Student: The target is the helicase C-terminal domain of human DDX41, a probable ATP-dependent RNA helicase.

Target sequence: DVIQEVEYVKEEAKMVYLLECLQKTPPPVLIFAEKKADVDAIHEYLLLKGVEAVAIHGGKDQEERTKAIEAFREGKKDVLVATDVASKGLDFPAIQHVINYDMPEEIENYVHRIGRTGRSGNTGIATTFINKACDESVLMDLKALLLEAKQKVPPVLQVLH

Starting minibinder: MSRAEAHFRWLARLASNFAAKIPSSEDPEEDMEQLERLLKDLGKALEAYKKSRREQRRRGGRGQ

Structure prediction before any mutation:
Amino acid sequence: DVIQEVEYVKEEAKMVYLLECLQKTPPPVLIFAEKKADVDAIHEYLLLKGVEAVAIHGGKDQEERTKAIEAFREGKKDVLVATDVASKGLDFPAIQHVINYDMPEEIENYVHRIGRTGRSGNTGIATTFINKACDESVLMDLKALLLEAKQKVPPVLQVLH
Amino acid sequence: MSRAEAHFRWLARLASNFAAKIPSSEDPEEDMEQLERLLKDLGKALEAYKKSRREQRRRGGRGQ
């Protein structure tokens, strides 16, 4: 079962708000971003702030990827930052919190992202950052999905047609 | 481990690690403000942990 939170966050505030979001639950935490460059920037930011984090995306070699995944699975690292493609086919038990640093371009990717938590009868939290840069069509899809799942719809989405 | 204990321990570790980075930060004053907010949350988590321990003792008091 997944509690779906959607937050309006201006692009320039995302990093600071991300750090605030990490306070909501204990690890393990999975952070998704669309762009490889964003994954690397988030990873560097978190390391600079003392957060035990690893990152995976298509620009990393297989050995780095395997070590990162293993460290996160074993609980040696609290946070994994990933692109959708790099996370495909991976299963992580006991994810407490999925953070969507950005809203994916396709609603199907949103569903796949949040499905990484709330497993085996446990309740998980998914937090998604949206702002004016997001494509209106995917935000309409998100609104419809939240309504169907009887989740809270924030005011910024309530006004969409 | 209880959820209250896990959360308290997480925030304590996060606060300690974050504070250790402040001397080398590019904007230490902004980071100090963020640490103040984290410490408030840590205080709340500590109170939740204390409450959880009291409730466990009441439920298990005959066994101790």

All structures and binding effects here are computed, not measured.

The first trial changes the binder's histidine 7 to glutamine and aspartate 31 to glutamate. Does this variant lose affinity?

Tutor: Yes, predicted affinity drops, so the start remains the working design. Gln7 keeps histidine's hydrogen bond to the backbone of target Gln23, and the longer Glu31 still forms a salt bridge with target Lys49. Nearby contacts shift, with binder Arg3 losing its hydrogen bond to target Gln96, but neither mutation can be singled out.

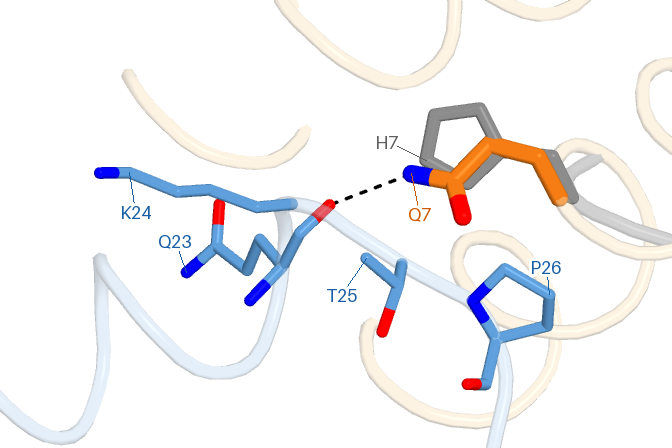
Histidine 7 to glutamine beside target Gln23 to Pro26, with the old side chain gray, the new one orange and target residues blue. These views use one predicted model apiece and draw its polar contacts as dashes; some don't hold up in repeat predictions, and the text doesn't count them.

Student: After glutamine 34 to methionine, does the binder attach better?

Tutor: Yes, it is predicted to attach better, and this becomes the working design. On the binder's second helix, Gln34 hydrogen-bonds to the backbone of target Val16 and touches Leu19. Methionine gives up that bond and lies against both residues. These are greasy side chains on a target helix, so a flexible nonpolar partner probably suits them better than an amide.

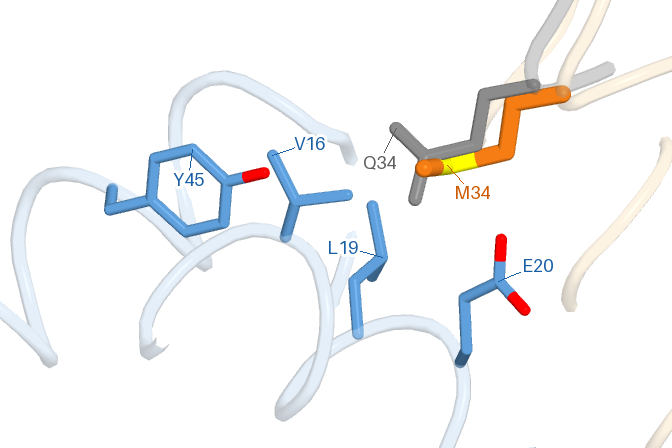
Glutamine 34 to methionine near target Val16, Leu19, Glu20 and Tyr45.

Student: With histidine 7 to leucine and serine 16 to glutamate, is binding tightened or loosened?

Tutor: Seemingly neither, in the prediction, and neither mutation is kept. Leu7 loses the hydrogen bond to target Gln23 and the contact with Lys24, but still rests against Thr25 and Pro26, suggesting the bond is dispensable. Binder position 16 has no lasting contact either way.

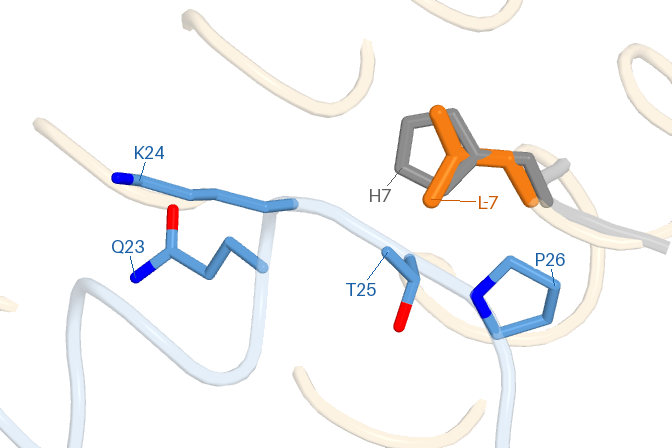
Histidine 7 to leucine beside target Gln23 to Pro26.

Student: Does changing leucine 14 to tyrosine and aspartate 31 to glutamine cost affinity?

Tutor: Yes, the predicted loss is large, and both are dropped. No reliable bound arrangement emerges, so only the old contacts offer clues. Binder Leu14 just grazes target Gln23 and Val51, where a bulky tyrosine might not fit, and a neutral glutamine cannot replace Asp31's salt bridge with target Lys49. Either could be responsible.

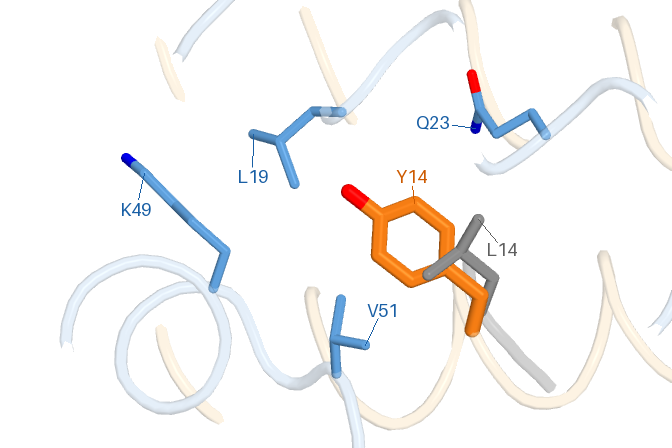
Leucine 14 to tyrosine near target Leu19, Gln23, Lys49 and Val51.

Student: Does the binder attach better after glutamine 56 to glutamate?

Tutor: No, modelled binding is about as before, and Gln56 stays. This position, late in the second helix, makes no sustained target contact with either side chain.

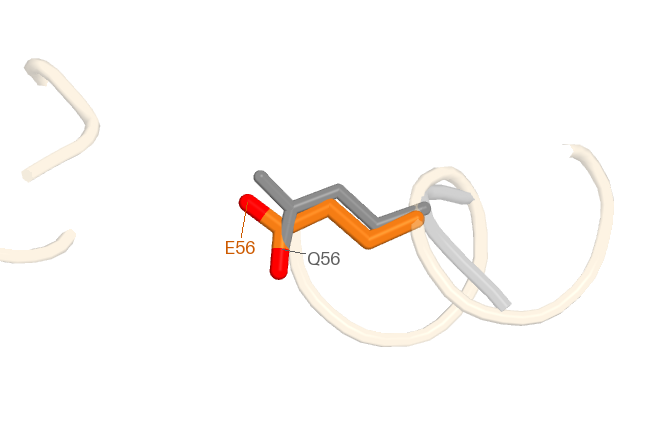
Glutamine 56 to glutamate, with no target residue close enough to draw.

Student: Do phenylalanine 18 to leucine and methionine 34 to leucine tighten or loosen binding?

Tutor: Neither, as computed, so the working design stands. Leu18 keeps phenylalanine's contact with target Lys49 but loses Leu19, and Leu34 only brushes the patch that methionine covers. Meanwhile, binder Leu14 settles against target Gln23 and binder Asp31 against target Lys49, which may offset the losses.

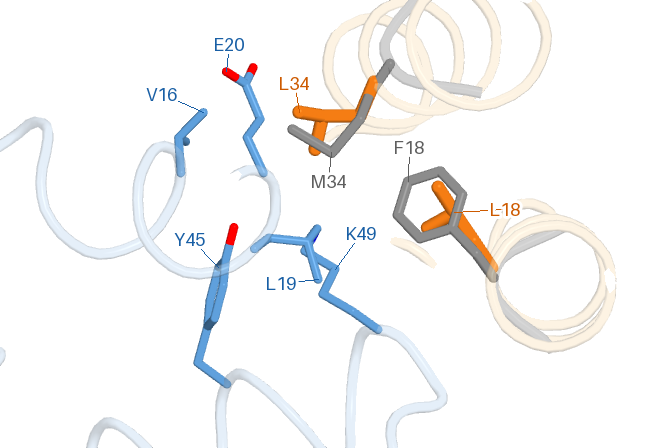
Methionine 34 to leucine and phenylalanine 18 to leucine near target Val16, Leu19 and Lys49.

Student: Is affinity lost with alanine 6 to tyrosine and aspartate 31 to valine?

Tutor: Yes, predicted affinity falls sharply, and the pair is discarded. The binder can no longer be placed with confidence. Its small Ala6 sits against target Pro26, where tyrosine may be too large, and valine removes the charge that pairs with target Lys49. Both severe losses so far neutralize Asp31, but both also introduce a tyrosine, leaving the cause open.

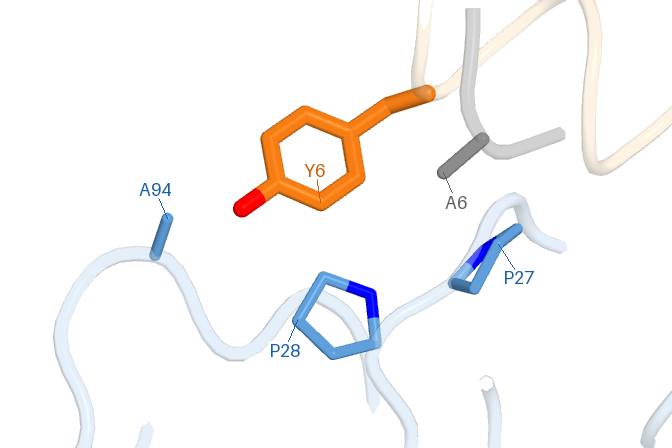
Alanine 6 to tyrosine, with the old binder laid onto the new pose, near target Pro27, Pro28 and Ala94.

Student: After leucine 11 to threonine and arginine 37 to lysine, is attachment better?

Tutor: No, it is expected to be much the same, and neither is retained. Lys37 preserves the salt bridge with target Glu20, so either positive side chain seems to serve. The smaller Thr11 hardly reaches target Gln23, which leucine contacts. Elsewhere, binder Trp10 and Leu14 gain contact with target Leu22, while binder Met34 loses target Leu19.

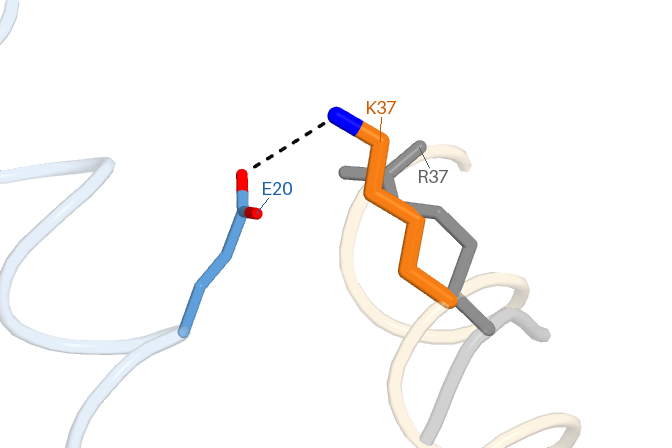
Arginine 37 to lysine beside target Glu20.

Student: With phenylalanine 18 to tyrosine and serine 25 to glutamate, is binding tighter or looser?

Tutor: Looser, by the look of the prediction, so both are left behind. Tyr18 touches target Leu19 and Lys49 just as phenylalanine does, while Glu25, in the binder's loop, loses serine's faint contact with that lysine. Tyrosine's hydroxyl might be costly to shield from water, but the contacts do not clearly explain this result.

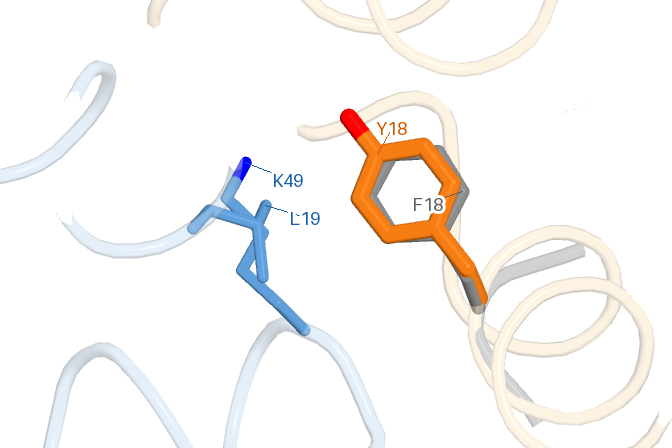
Phenylalanine 18 to tyrosine beside target Leu19 and Lys49.

Student: Does the methionine 34 to glutamate variant lose affinity?

Tutor: Yes, computed affinity is lost, and methionine stays. Glutamate gives up the nonpolar contacts with target Val16 and Leu19 and puts a negative charge near Glu20. Binder Arg37's salt bridge with that glutamate also disappears, as does binder Phe18's contact with target Leu19. Repulsion and poorer packing probably both contribute.

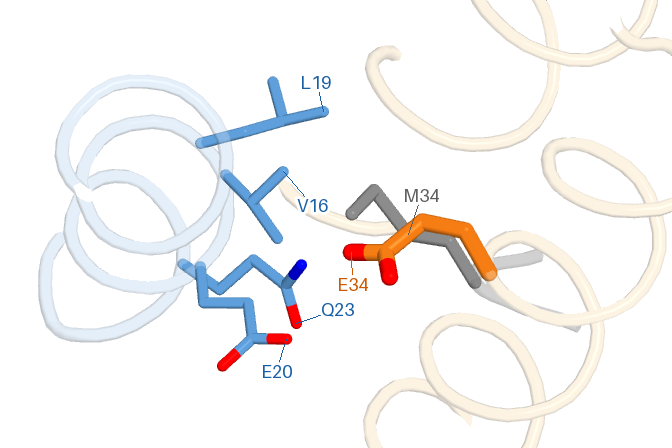
Methionine 34 to glutamate near target Val16, Leu19, Glu20 and Gln23.

Student: Do alanine 6 to valine and arginine 13 to lysine help the binder attach?

Tutor: No, it is predicted to attach slightly less well, so neither is adopted. Val6 still meets target Pro26, and Lys13 keeps the salt bridge with target Asp78 while adding one with Glu52. However, binder His7 loses contact with target Thr25 and Pro26, which may outweigh the added charge pair.

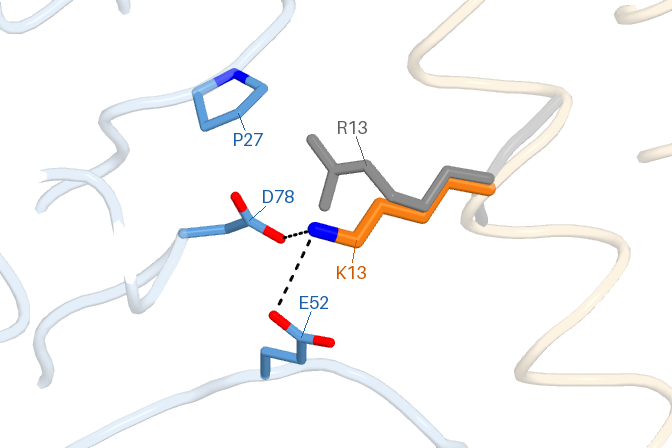
Arginine 13 to lysine near target Pro27, Glu52 and Asp78.

Student: Does histidine 7 to arginine tighten or loosen binding?

Tutor: It loosens modelled binding, so histidine remains. Arginine keeps the hydrogen bond to the backbone of target Gln23 but no longer lies against Lys24, Thr25 and Pro26. The tolerated leucine variant loses the bond and keeps most of that packing, so a close fit against this loop appears to matter more.

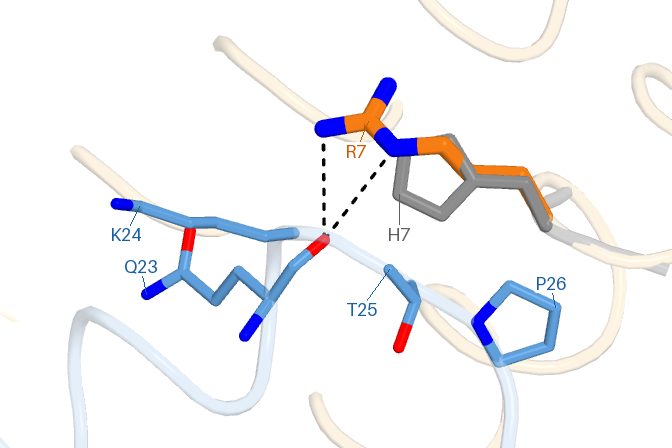
Histidine 7 to arginine beside target Gln23 to Pro26.

Student: After arginine 3 to tyrosine and serine 52 to tyrosine, does the binder attach better?

Tutor: Yes, slightly better in the prediction, and both enter the working design. Tyr3 stays against target Pro26 and exchanges arginine's hydrogen bond to Gln96 for one to the backbone of Lys24. Aromatic rings often sit well on proline, which may help here. Binder position 52 has no stable contact before or after, though the paired mutations cannot be credited separately.

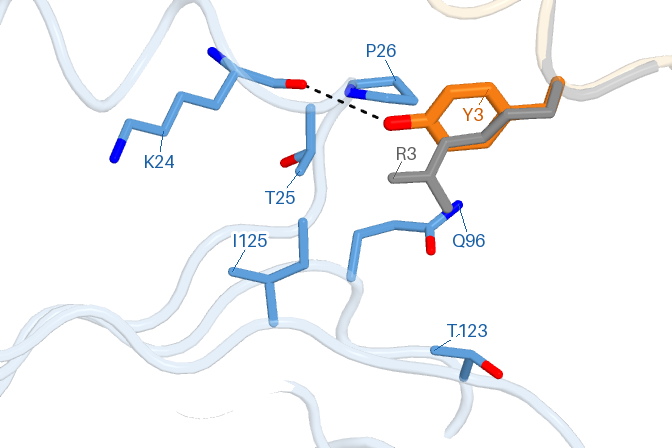
Arginine 3 to tyrosine near target Lys24, Thr25, Pro26 and Gln96.

Student: Does tyrosine 3 to phenylalanine cost affinity?

Tutor: No, predicted affinity is preserved, and with no gain, tyrosine stays. Without the hydroxyl, the hydrogen bond to target Lys24 goes, but the ring still rests on Pro26 and also meets Thr25. The ring alone seems sufficient.

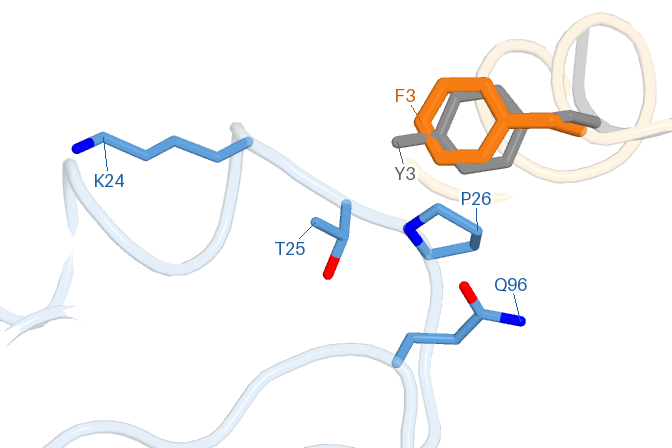
Tyrosine 3 to phenylalanine near target Lys24, Thr25, Pro26 and Gln96.

Student: With phenylalanine 18 to leucine and aspartate 41 to asparagine, is binding tightened or loosened?

Tutor: Tightened, going by the prediction, and both join the working design. Asp41 scarcely reaches target Gln23, whereas asparagine, whose amide can both donate and accept, hydrogen-bonds to it. Leu18 again keeps target Lys49 and loses Leu19. Binder Asp31 gains packing against that lysine, while binder Tyr3 loses its hydrogen bond. Asn41 is a plausible source of the gain, but neither mutation is tested alone.

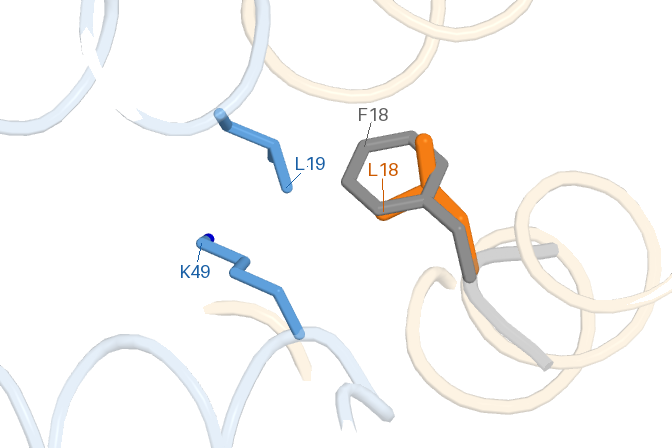
Phenylalanine 18 to leucine beside target Leu19 and Lys49.

Student: Does histidine 7 to glutamine, on its own, lose affinity?

Tutor: No, computed affinity holds steady, and the working design keeps histidine. Glutamine loses contact with target Lys24 but retains the bond to Gln23 and the fit against Thr25 and Pro26. This points to Glu31 as the likelier problem in the first trial, although the surrounding design now differs.

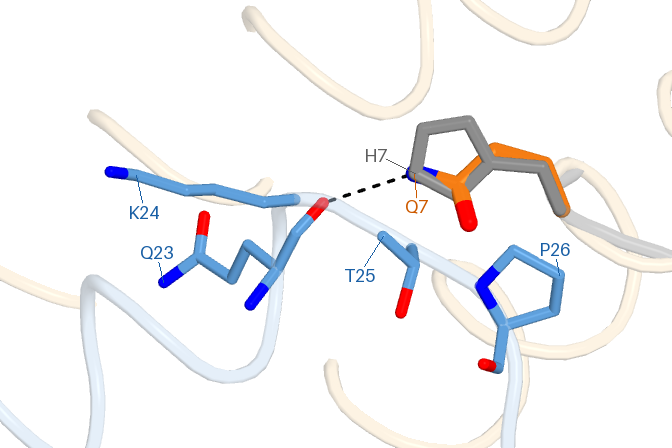
Histidine 7 to glutamine beside target Gln23 to Pro26.

Student: After asparagine 17 to leucine and arginine 37 to asparagine, is attachment better?

Tutor: No, the binder is expected to attach less well, and both are dropped. Leu17 still touches target Gly50, but its side chain cannot hydrogen-bond to that backbone. The short, neutral Asn37 loses the salt bridge with target Glu20. Either missing polar link could account for the decline.

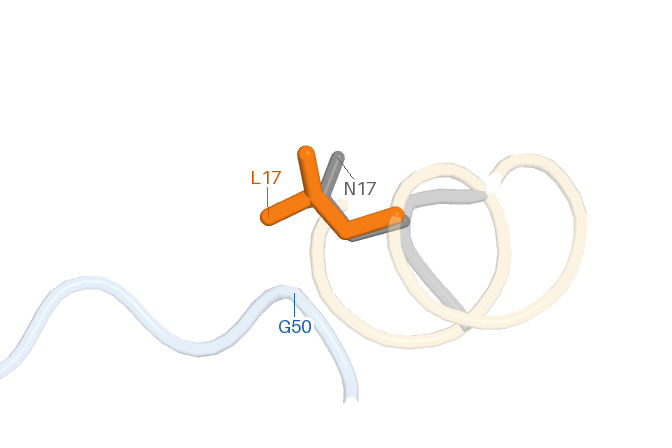
Asparagine 17 to leucine beside target Gly50.

Student: Which design is best overall?

Tutor: The one carrying Tyr3, Leu18, Met34, Asn41 and Tyr52. Its predicted binding is far better than the start's, and its interface is modelled with confidence.

Final sequence: MSYAEAHFRWLARLASNLAAKIPSSEDPEEDMEMLERLLKNLGKALEAYKKYRREQRRRGGRGQ

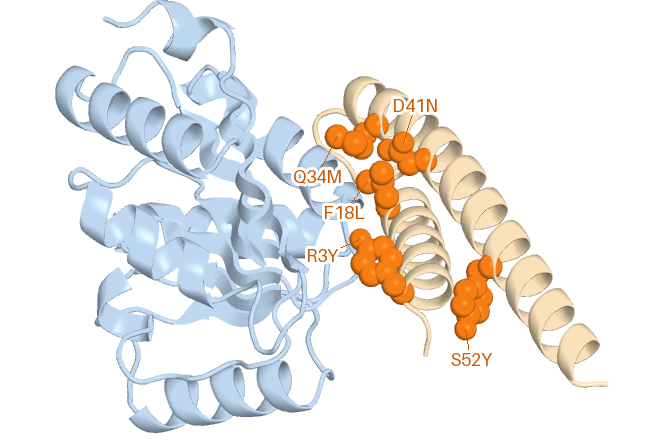
The whole final complex, with the target pale blue, the binder pale orange and side chains that differ from the start as orange spheres.

Student: What does this target want from a binder?

Tutor: The predictions favor a first helix fitted closely to the target's Thr25 and Pro26 loop, with an aromatic ring at binder position 3, a small residue at 6, and histidine, glutamine or leucine at 7. Binder Trp10 hydrogen-bonds to the backbone of target Leu22 and Thr25 and looks like an anchor, though no trial tests it. Further along, they favor a positive residue at 13 for target Asp78, asparagine at 17 for target Gly50, and leucine or phenylalanine at 18 against target Lys49.

On the binder's second helix, they favor aspartate at 31 for target Lys49, methionine at 34 over target Val16 and Leu19, arginine or lysine at 37 for target Glu20, and asparagine at 41 for target Gln23.

The clearest things to avoid are glutamate at binder position 34 and arginine at 7. Tyrosine at 6, 14 or 18, replacing Asp31, and removing the polar links at 17 and 37 also look unfavorable, though that evidence comes only from paired mutations.